# Substitutions in a minibinder against a Paenibacillus flagellar protein

The target is a flagellar protein from Paenibacillus.

Target sequence: MSVQSLVNLLEQLDVAHKYMLDLAILKKKAVMDNNVDSLIRLMNQETKGMKQIELLEQQRVSEAQQFLQACGIKSQLNLTLTEISRLVFDIEDKQKLLQIQKQLSETMTQLKEANDLNQKLMEQSLSFIDYSLEVMVGRPNQEATYQHPSERNSGLGSRAGIFDSRA

Starting binder: MSSSEAKKKLKKYLEELLELLEEFQELLAESKKEKKDDDEDFKEDYKQFPRMSKLFIKIMIVNALVFKEFLKAFSEQQDASSDSDN

Co-folded model of the target and the binder:
């Protein structure tokens, strides 16, 4: 197979990751708004996008192995795209491969940053739920982990207050 | 009818909510441990984020049910009081 086939797969991977990045940006708003219907829809779209990425990655590994075999290299190791680029002698093909590698790497970094932010926003939203439970049911003040392993790990014991005294 | 049924549902949903919050913390700890071992393992992030999103959705739904049943239990106590107004 040709270098152009590998470049084409990497371009498809970049498009698929950009789609996931678009979904991550929409998910940020849905998390901040507590919009469950949007989150469900976005999760379904993410699942489909991840399946597409997995399929493209399998094809990319296969194409890279075929390229190495055509170069006379038996390899059981997955060479990096940088290492594969050193086996490409045509300057235009090498530049295309390195350019799309760089673009895909940048897209994947942006996607990781967006997902990390969404994880932090989910954590913050769940901390608010914990606080709301404390207000509603009278959980103990946390005093910054003043102790604790020793205790019950039970918010449940603290919640007994809602059932007995809040009347 | 009935403060008793609302309190029973409230207890059930509170227990479920606490279990889900614990599950989320465990999943979060798992995700952070894997990142530390493998900064460039983007594939693991893709597996973990859908699991986190699904669990987050469950937590949001159960939290809304907790709040709904709490308001019912409080409202029925007020209705019992105002019943003596009639």
């Amino acid at each position: 197979m040709s270098v152009q086939s590998l470049v084409n797969l990497l371009e498809q991977l970049d498009v698929a990751h950009k789609y996931m990045l678009d979904l991550a940006i929409l998910k940020k708003k849905a998390v901040m708004d507590n919009n469950v219907d949007s989150l469900i829809r976005l999760m379904n779209q993410e699942t489909k996008g991840m399946k597409q990425i997995e399929l493209l990655e399998q094809q990319r590994v296969s194409e890279a192995q075929q390229f190495l075999q055509a170069c006379g290299i038996k390899s059981q190791l997955n060479l990096t795209l940088t290492e594969i680029s050193r086996l490409v002698f045509d300057i235009e093909d090498k530049q295309k491969l390195l350019q799309i590698q760089k673009q895909l790497s940048e897209t994947m970094t942006q996607l990781k940053e967006a997902n990390d932010l969404n994880q932090k926003l989910m954590e913050q939203s769940l901390s608010f739920i914990d606080y709301s439970l404390e207000v509603m049911v009278g959980r103990p003040n946390q005093e910054a982990t003043y102790q604790h392993p020793s205790e019950r790990n039970s918010g449940l014991g603290s919640r007994a207050g809602i059932f007995d005294s809040r009347a | 009818m009935s403060s008793s049924e609302a309190k029973k549902k409230l207890k059930k949903y509170l227990e479920e909510l606490l279990e889900l919050l614990e599950e989320f913390q465990e999943l979060l700890a798992e995700s952070k441990k894997e990142k530390k071992d493998d900064d460039e393992d983007f594939k693991e992030d893709y597996k973990q984020f859908p699991r986190m999103s699904k669990l987050f959705i469950k937590i949001m739904i159960v939290n809304a049910l907790v709040f709904k049943e709490f308001l019912k239990a409080f409202s029925e106590q007020q209705d019992a009081s105002s019943d003596s107004d009639n």

Every structure and outcome here is a computed prediction, not a laboratory measurement.

## 1. S31Y

What happens when tyrosine replaces S31 in the binder's first helix?

Result: The mutant is predicted to bind much more weakly than the starting design, which remains the running best. S31 only grazes target Q119. With tyrosine, the binder cannot be placed reliably, so the contacts leave the cause unclear.

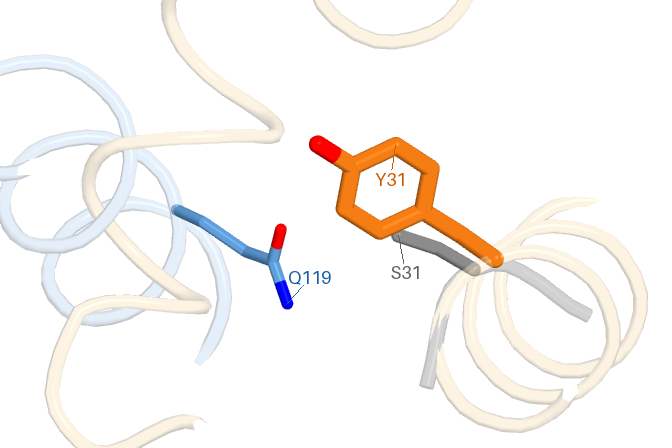
S31Y laid onto the earlier pose near target Q119, with the old side chain gray, the new one orange and target residues blue. Dashes in these pictures mark polar contacts in a single prediction; a bond that most other predictions lack is treated as absent in the text.

## 2. Q77E

Does a negative charge at Q77, in the binder's second helix, matter?

Result: Predicted binding is about the same, and Q77 stays. Neither glutamine nor glutamate touches the target consistently.

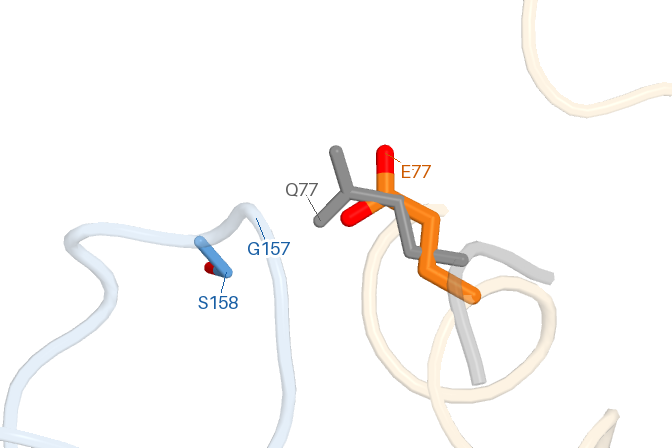
Q77E near target G157 and S158, with the old binder laid onto the new pose.

## 3. F42I

Can isoleucine stand in for the binder's F42, in helix 2?

Result: F42I is predicted to bind far more weakly and is discarded. F42 rests against target H17, M108 and L111, whereas the mutant has no dependable pose. Isoleucine is also hydrophobic, but its shorter, branched shape may not cover this patch as a ring does.

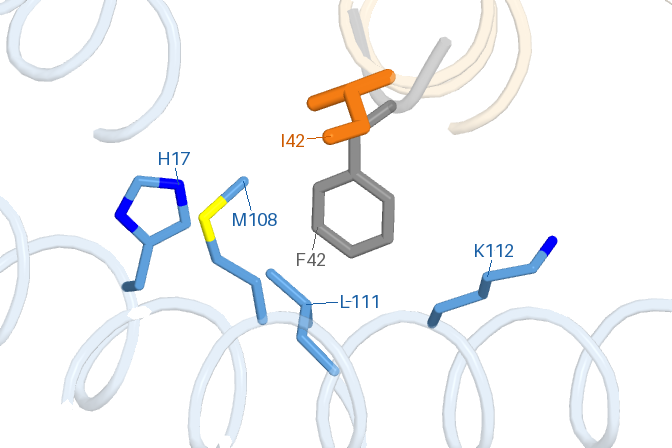
F42I laid onto the earlier pose beside target H17, M108, L111 and K112.

## 4. F42Y

How does tyrosine fare at the same position?

Result: This mutant is predicted to bind about as tightly as the running best, so F42 remains. The pose shifts, and Y42 keeps target M108 while losing H17 and L111. Together with F42I, this suggests that an aromatic ring matters more than its exact partners.

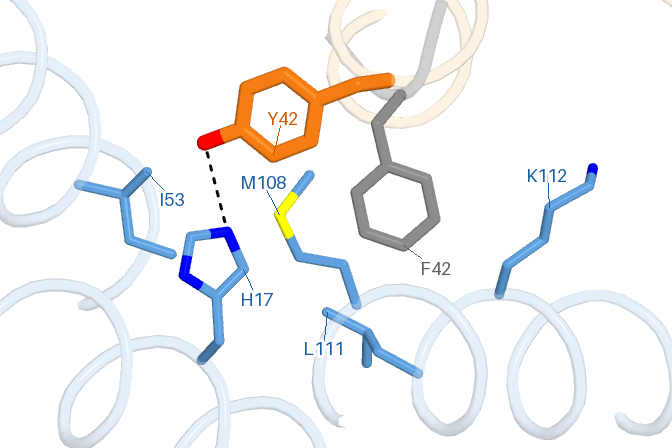
F42Y with target H17, I53, M108, L111 and K112.

## 5. I57F

What does exchanging I57 for phenylalanine do in binder helix 2?

Result: Predicted binding weakens sharply, and the substitution is dropped. I57 nestles against the hydrophobic target residues L39, I40 and M43. A rigid ring may be too bulky there, although the mutant's placement is too uncertain to show it.

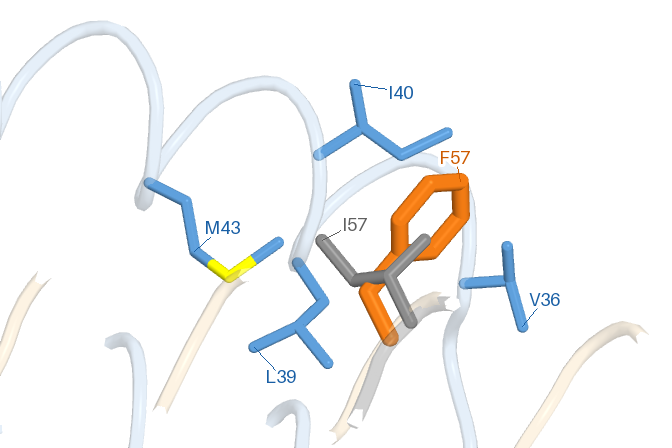
I57F with target V36, L39, I40 and M43.

## 6. L28A

What follows from shortening L28, in binder helix 1, to alanine?

Result: Modelled binding hardly changes, and L28 is retained. Leucine lies against target Q119 and E123, which alanine scarcely reaches. Hydrophobic contact with these polar side chains apparently contributes little.

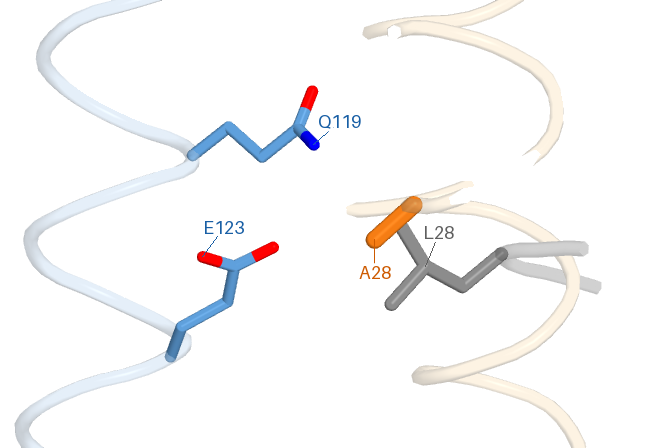
L28A with target Q119 and E123.

## 7. F70Y

How does the design respond when F70, in binder helix 2, becomes tyrosine?

Result: The mutant is predicted to bind much more weakly, leaving the running best unchanged. F70 contacts target M136 and I162, but no trustworthy pose emerges with tyrosine. Its added hydroxyl may be costly to bury among these nonpolar side chains.

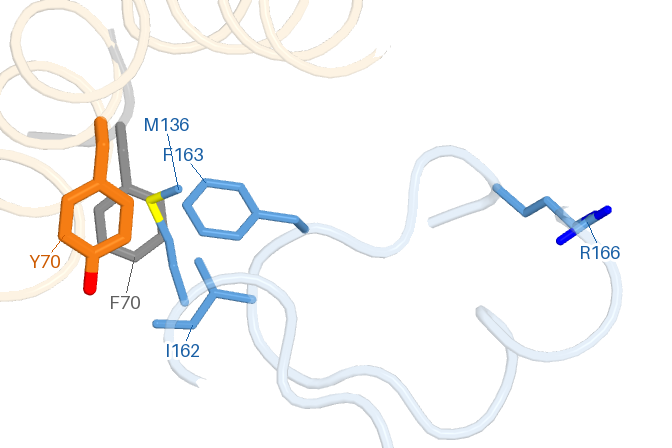
F70Y with target M136, I162, F163 and R166.

## 8. L18W

What is the effect of tryptophan in place of L18, in binder helix 1?

Result: L18W is predicted to bind more tightly and becomes the running best. Leucine has no consistent target contact, while tryptophan reaches target L133 and V137. The larger side chain probably extends the interface over hydrophobic surface that leucine cannot cover.

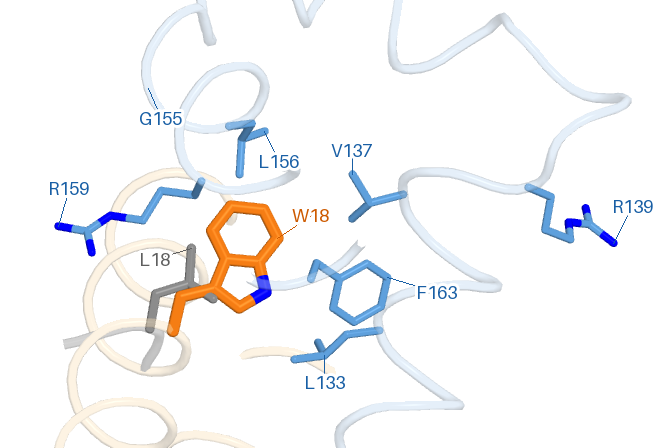
L18W with nearby target residues, including L133 and V137.

## 9. S31Y

With W18 in the binder, what does tyrosine at position 31 do?

Result: This mutant is predicted to bind far more weakly than the running best, so S31 stays. Serine again just brushes target Q119, and the tyrosine mutant again lacks a reliable pose that could explain the loss.

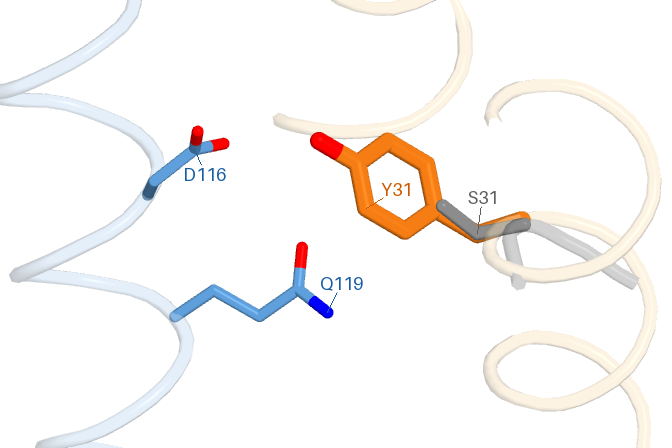
S31Y laid onto the earlier pose near target D116 and Q119.

## 10. Y46S

Can serine replace Y46 in binder helix 2?

Result: Predicted binding is much weaker, and Y46 is kept. Tyrosine hydrogen-bonds to target H17 and lies against M50 and L111, while the serine mutant cannot be positioned with confidence. Serine retains a hydroxyl but probably lacks the reach and hydrophobic surface to fill this site.

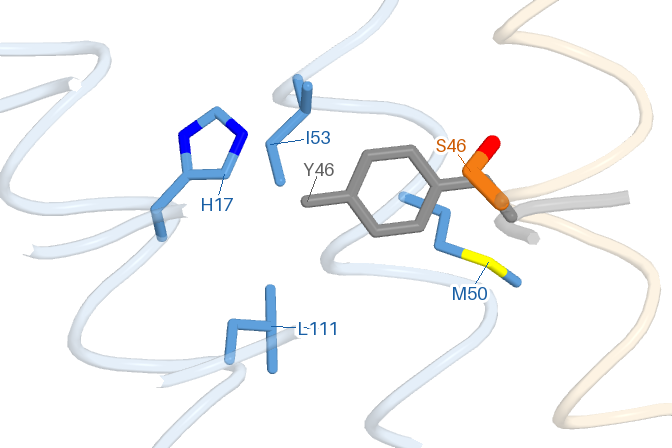
Y46S laid onto the earlier pose beside target H17, M50, I53 and L111.

## 11. E19V

What if the charged E19 in binder helix 1 becomes valine?

Result: The mutant is predicted to bind about equally well and is not carried forward. Although next to binder W18, neither side chain makes lasting target contact, so the added hydrophobicity seems to have no partner.

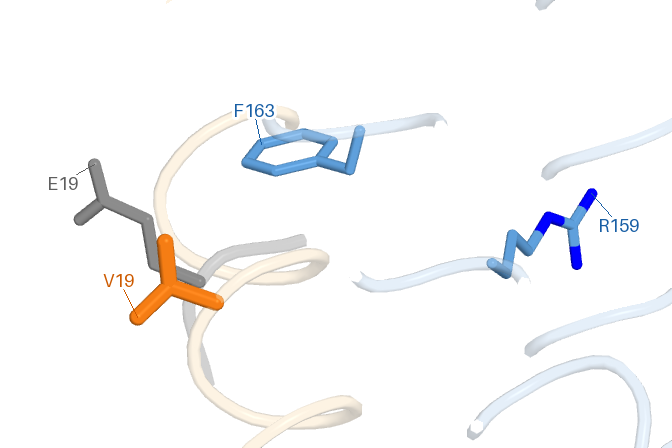
E19V with target R159 and F163.

## 12. F67K

How does lysine compare with F67 in binder helix 2?

Result: The lysine mutant is predicted to bind more tightly, and K67 joins W18 in the running best. Neither residue steadily touches the target in this comparison, so contacts do not explain the gain. A charged side chain may simply suit a solvent-facing position better.

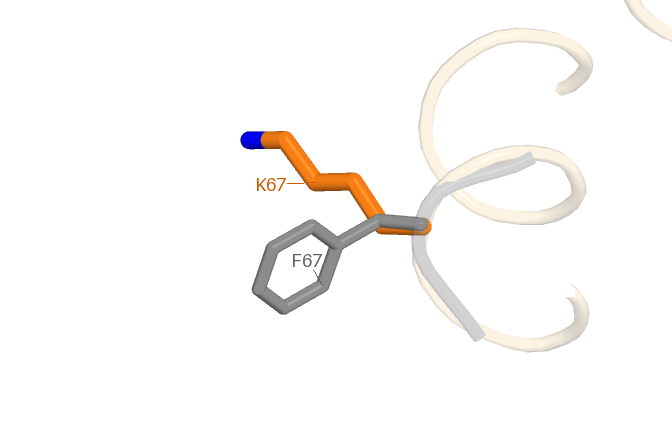
F67K, with no target residue close enough to draw.

## 13. P50W

What comes of replacing P50, within binder helix 2, with tryptophan?

Result: P50W is predicted to bind more tightly and is added to the running best. Proline contacts target M50, whereas tryptophan lies against target M43 and T47. Nearby, binder F42 picks up target H17 and L111, and binder Y46 gains target M20 while losing its hydrogen bond to H17.

The broad ring may cover more of the target, and removing proline may relieve strain in the helix. This substitution cannot separate those effects.

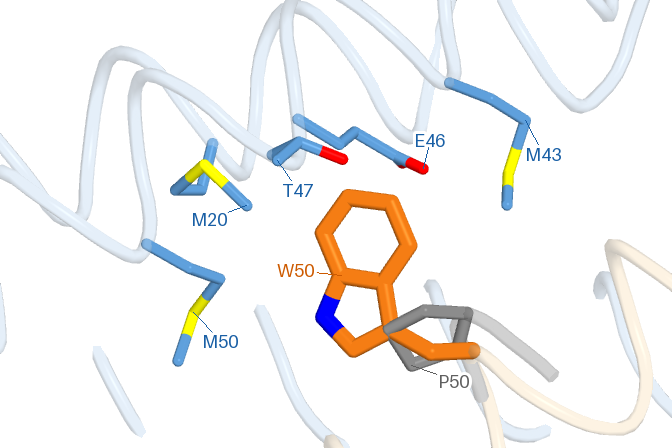
P50W with target M20, M43, E46, T47 and M50.

## 14. L21M

Does methionine behave differently from L21 in binder helix 1?

Result: Computed binding stays roughly level, and L21 remains. Contact moves from target L126 to I129 and D130, suggesting that the flexible methionine trades one patch for another of similar value.

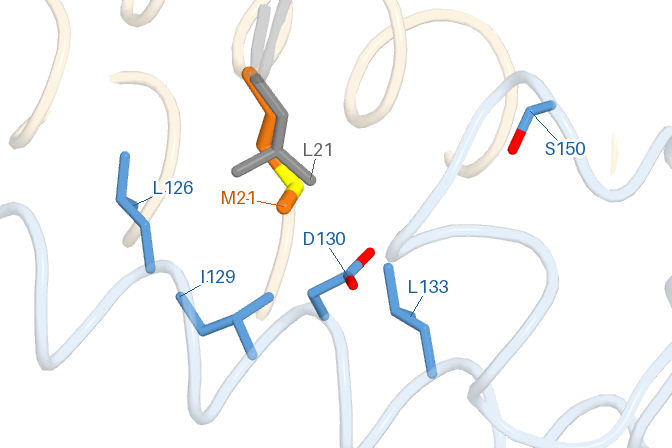
L21M with target L126, I129, D130, L133 and S150.

## 15. F49N

What happens when F49, in binder helix 2, gives way to polar asparagine?

Result: The prediction is essentially unchanged, so the running best keeps F49. Its ring contacts target K27, N115, N118, Q119 and M122. Asparagine still touches N115 and hydrogen-bonds to K27 and the N115 backbone, while binder L28 loses target Q119. On this largely polar patch, hydrogen bonds plausibly make up for lost packing.

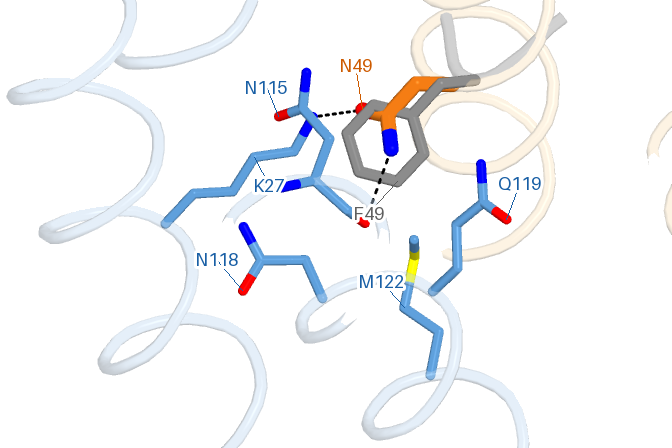
F49N with target K27, N115, N118, Q119 and M122.

## 16. S31Y

How does S31Y fare in a binder carrying W18, W50 and K67?

Result: Here it is predicted to bind about as tightly as the running best, and is not adopted. Where serine skims target Q119, tyrosine hydrogen-bonds to D116, but binder F49 loses target K27 and M122. These changes may offset each other. Given the earlier large losses, tolerance for Y31 seems to depend on the rest of the binder.

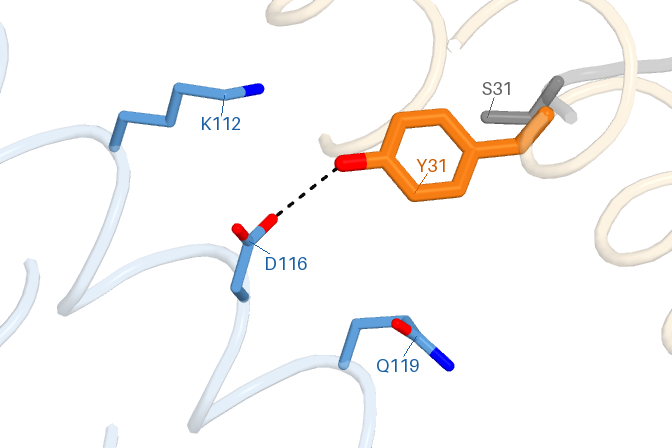
S31Y with target K112, D116 and Q119.

## What this target wants from a binder

The overall best design carries L18W, P50W and F67K, and is predicted to bind far more tightly than the start, with a confidently modelled interface.

Final binder: MSSSEAKKKLKKYLEELWELLEEFQELLAESKKEKKDDDEDFKEDYKQFWRMSKLFIKIMIVNALVKKEFLKAFSEQQDASSDSDN

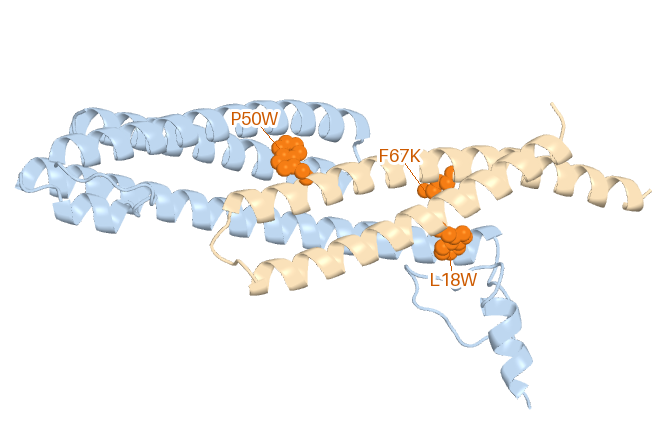
The final complex, with the target pale blue, the binder pale orange and the substituted side chains W18, W50 and K67 as orange spheres.

The predictions favor a largely hydrophobic face on binder helix 2. They prefer an aromatic ring at 42 against target M108, tyrosine at 46 against M20 and M50, and tryptophan at 50 against M43 and T47. Further along, they prefer isoleucine at 57 against target L39, I40 and M43, and phenylalanine at 70 against M136 and V137. Binder F56 and M60 also contact the target broadly, but are untested. Lysine is favored over phenylalanine at 67 and touches target M136 in the final model.

On binder helix 1, the predictions favor tryptophan at 18 against target L133, while L21 and F24 cover target L126. Binder position 21 also accepts methionine and 28 accepts alanine, and on helix 2, position 49 accepts a hydrogen-bonding asparagine.

The predictions disfavor trading the rings at binder 42 and 46 for smaller side chains, enlarging I57 to phenylalanine and adding a hydroxyl to F70. Tyrosine at 31 is at best neutral.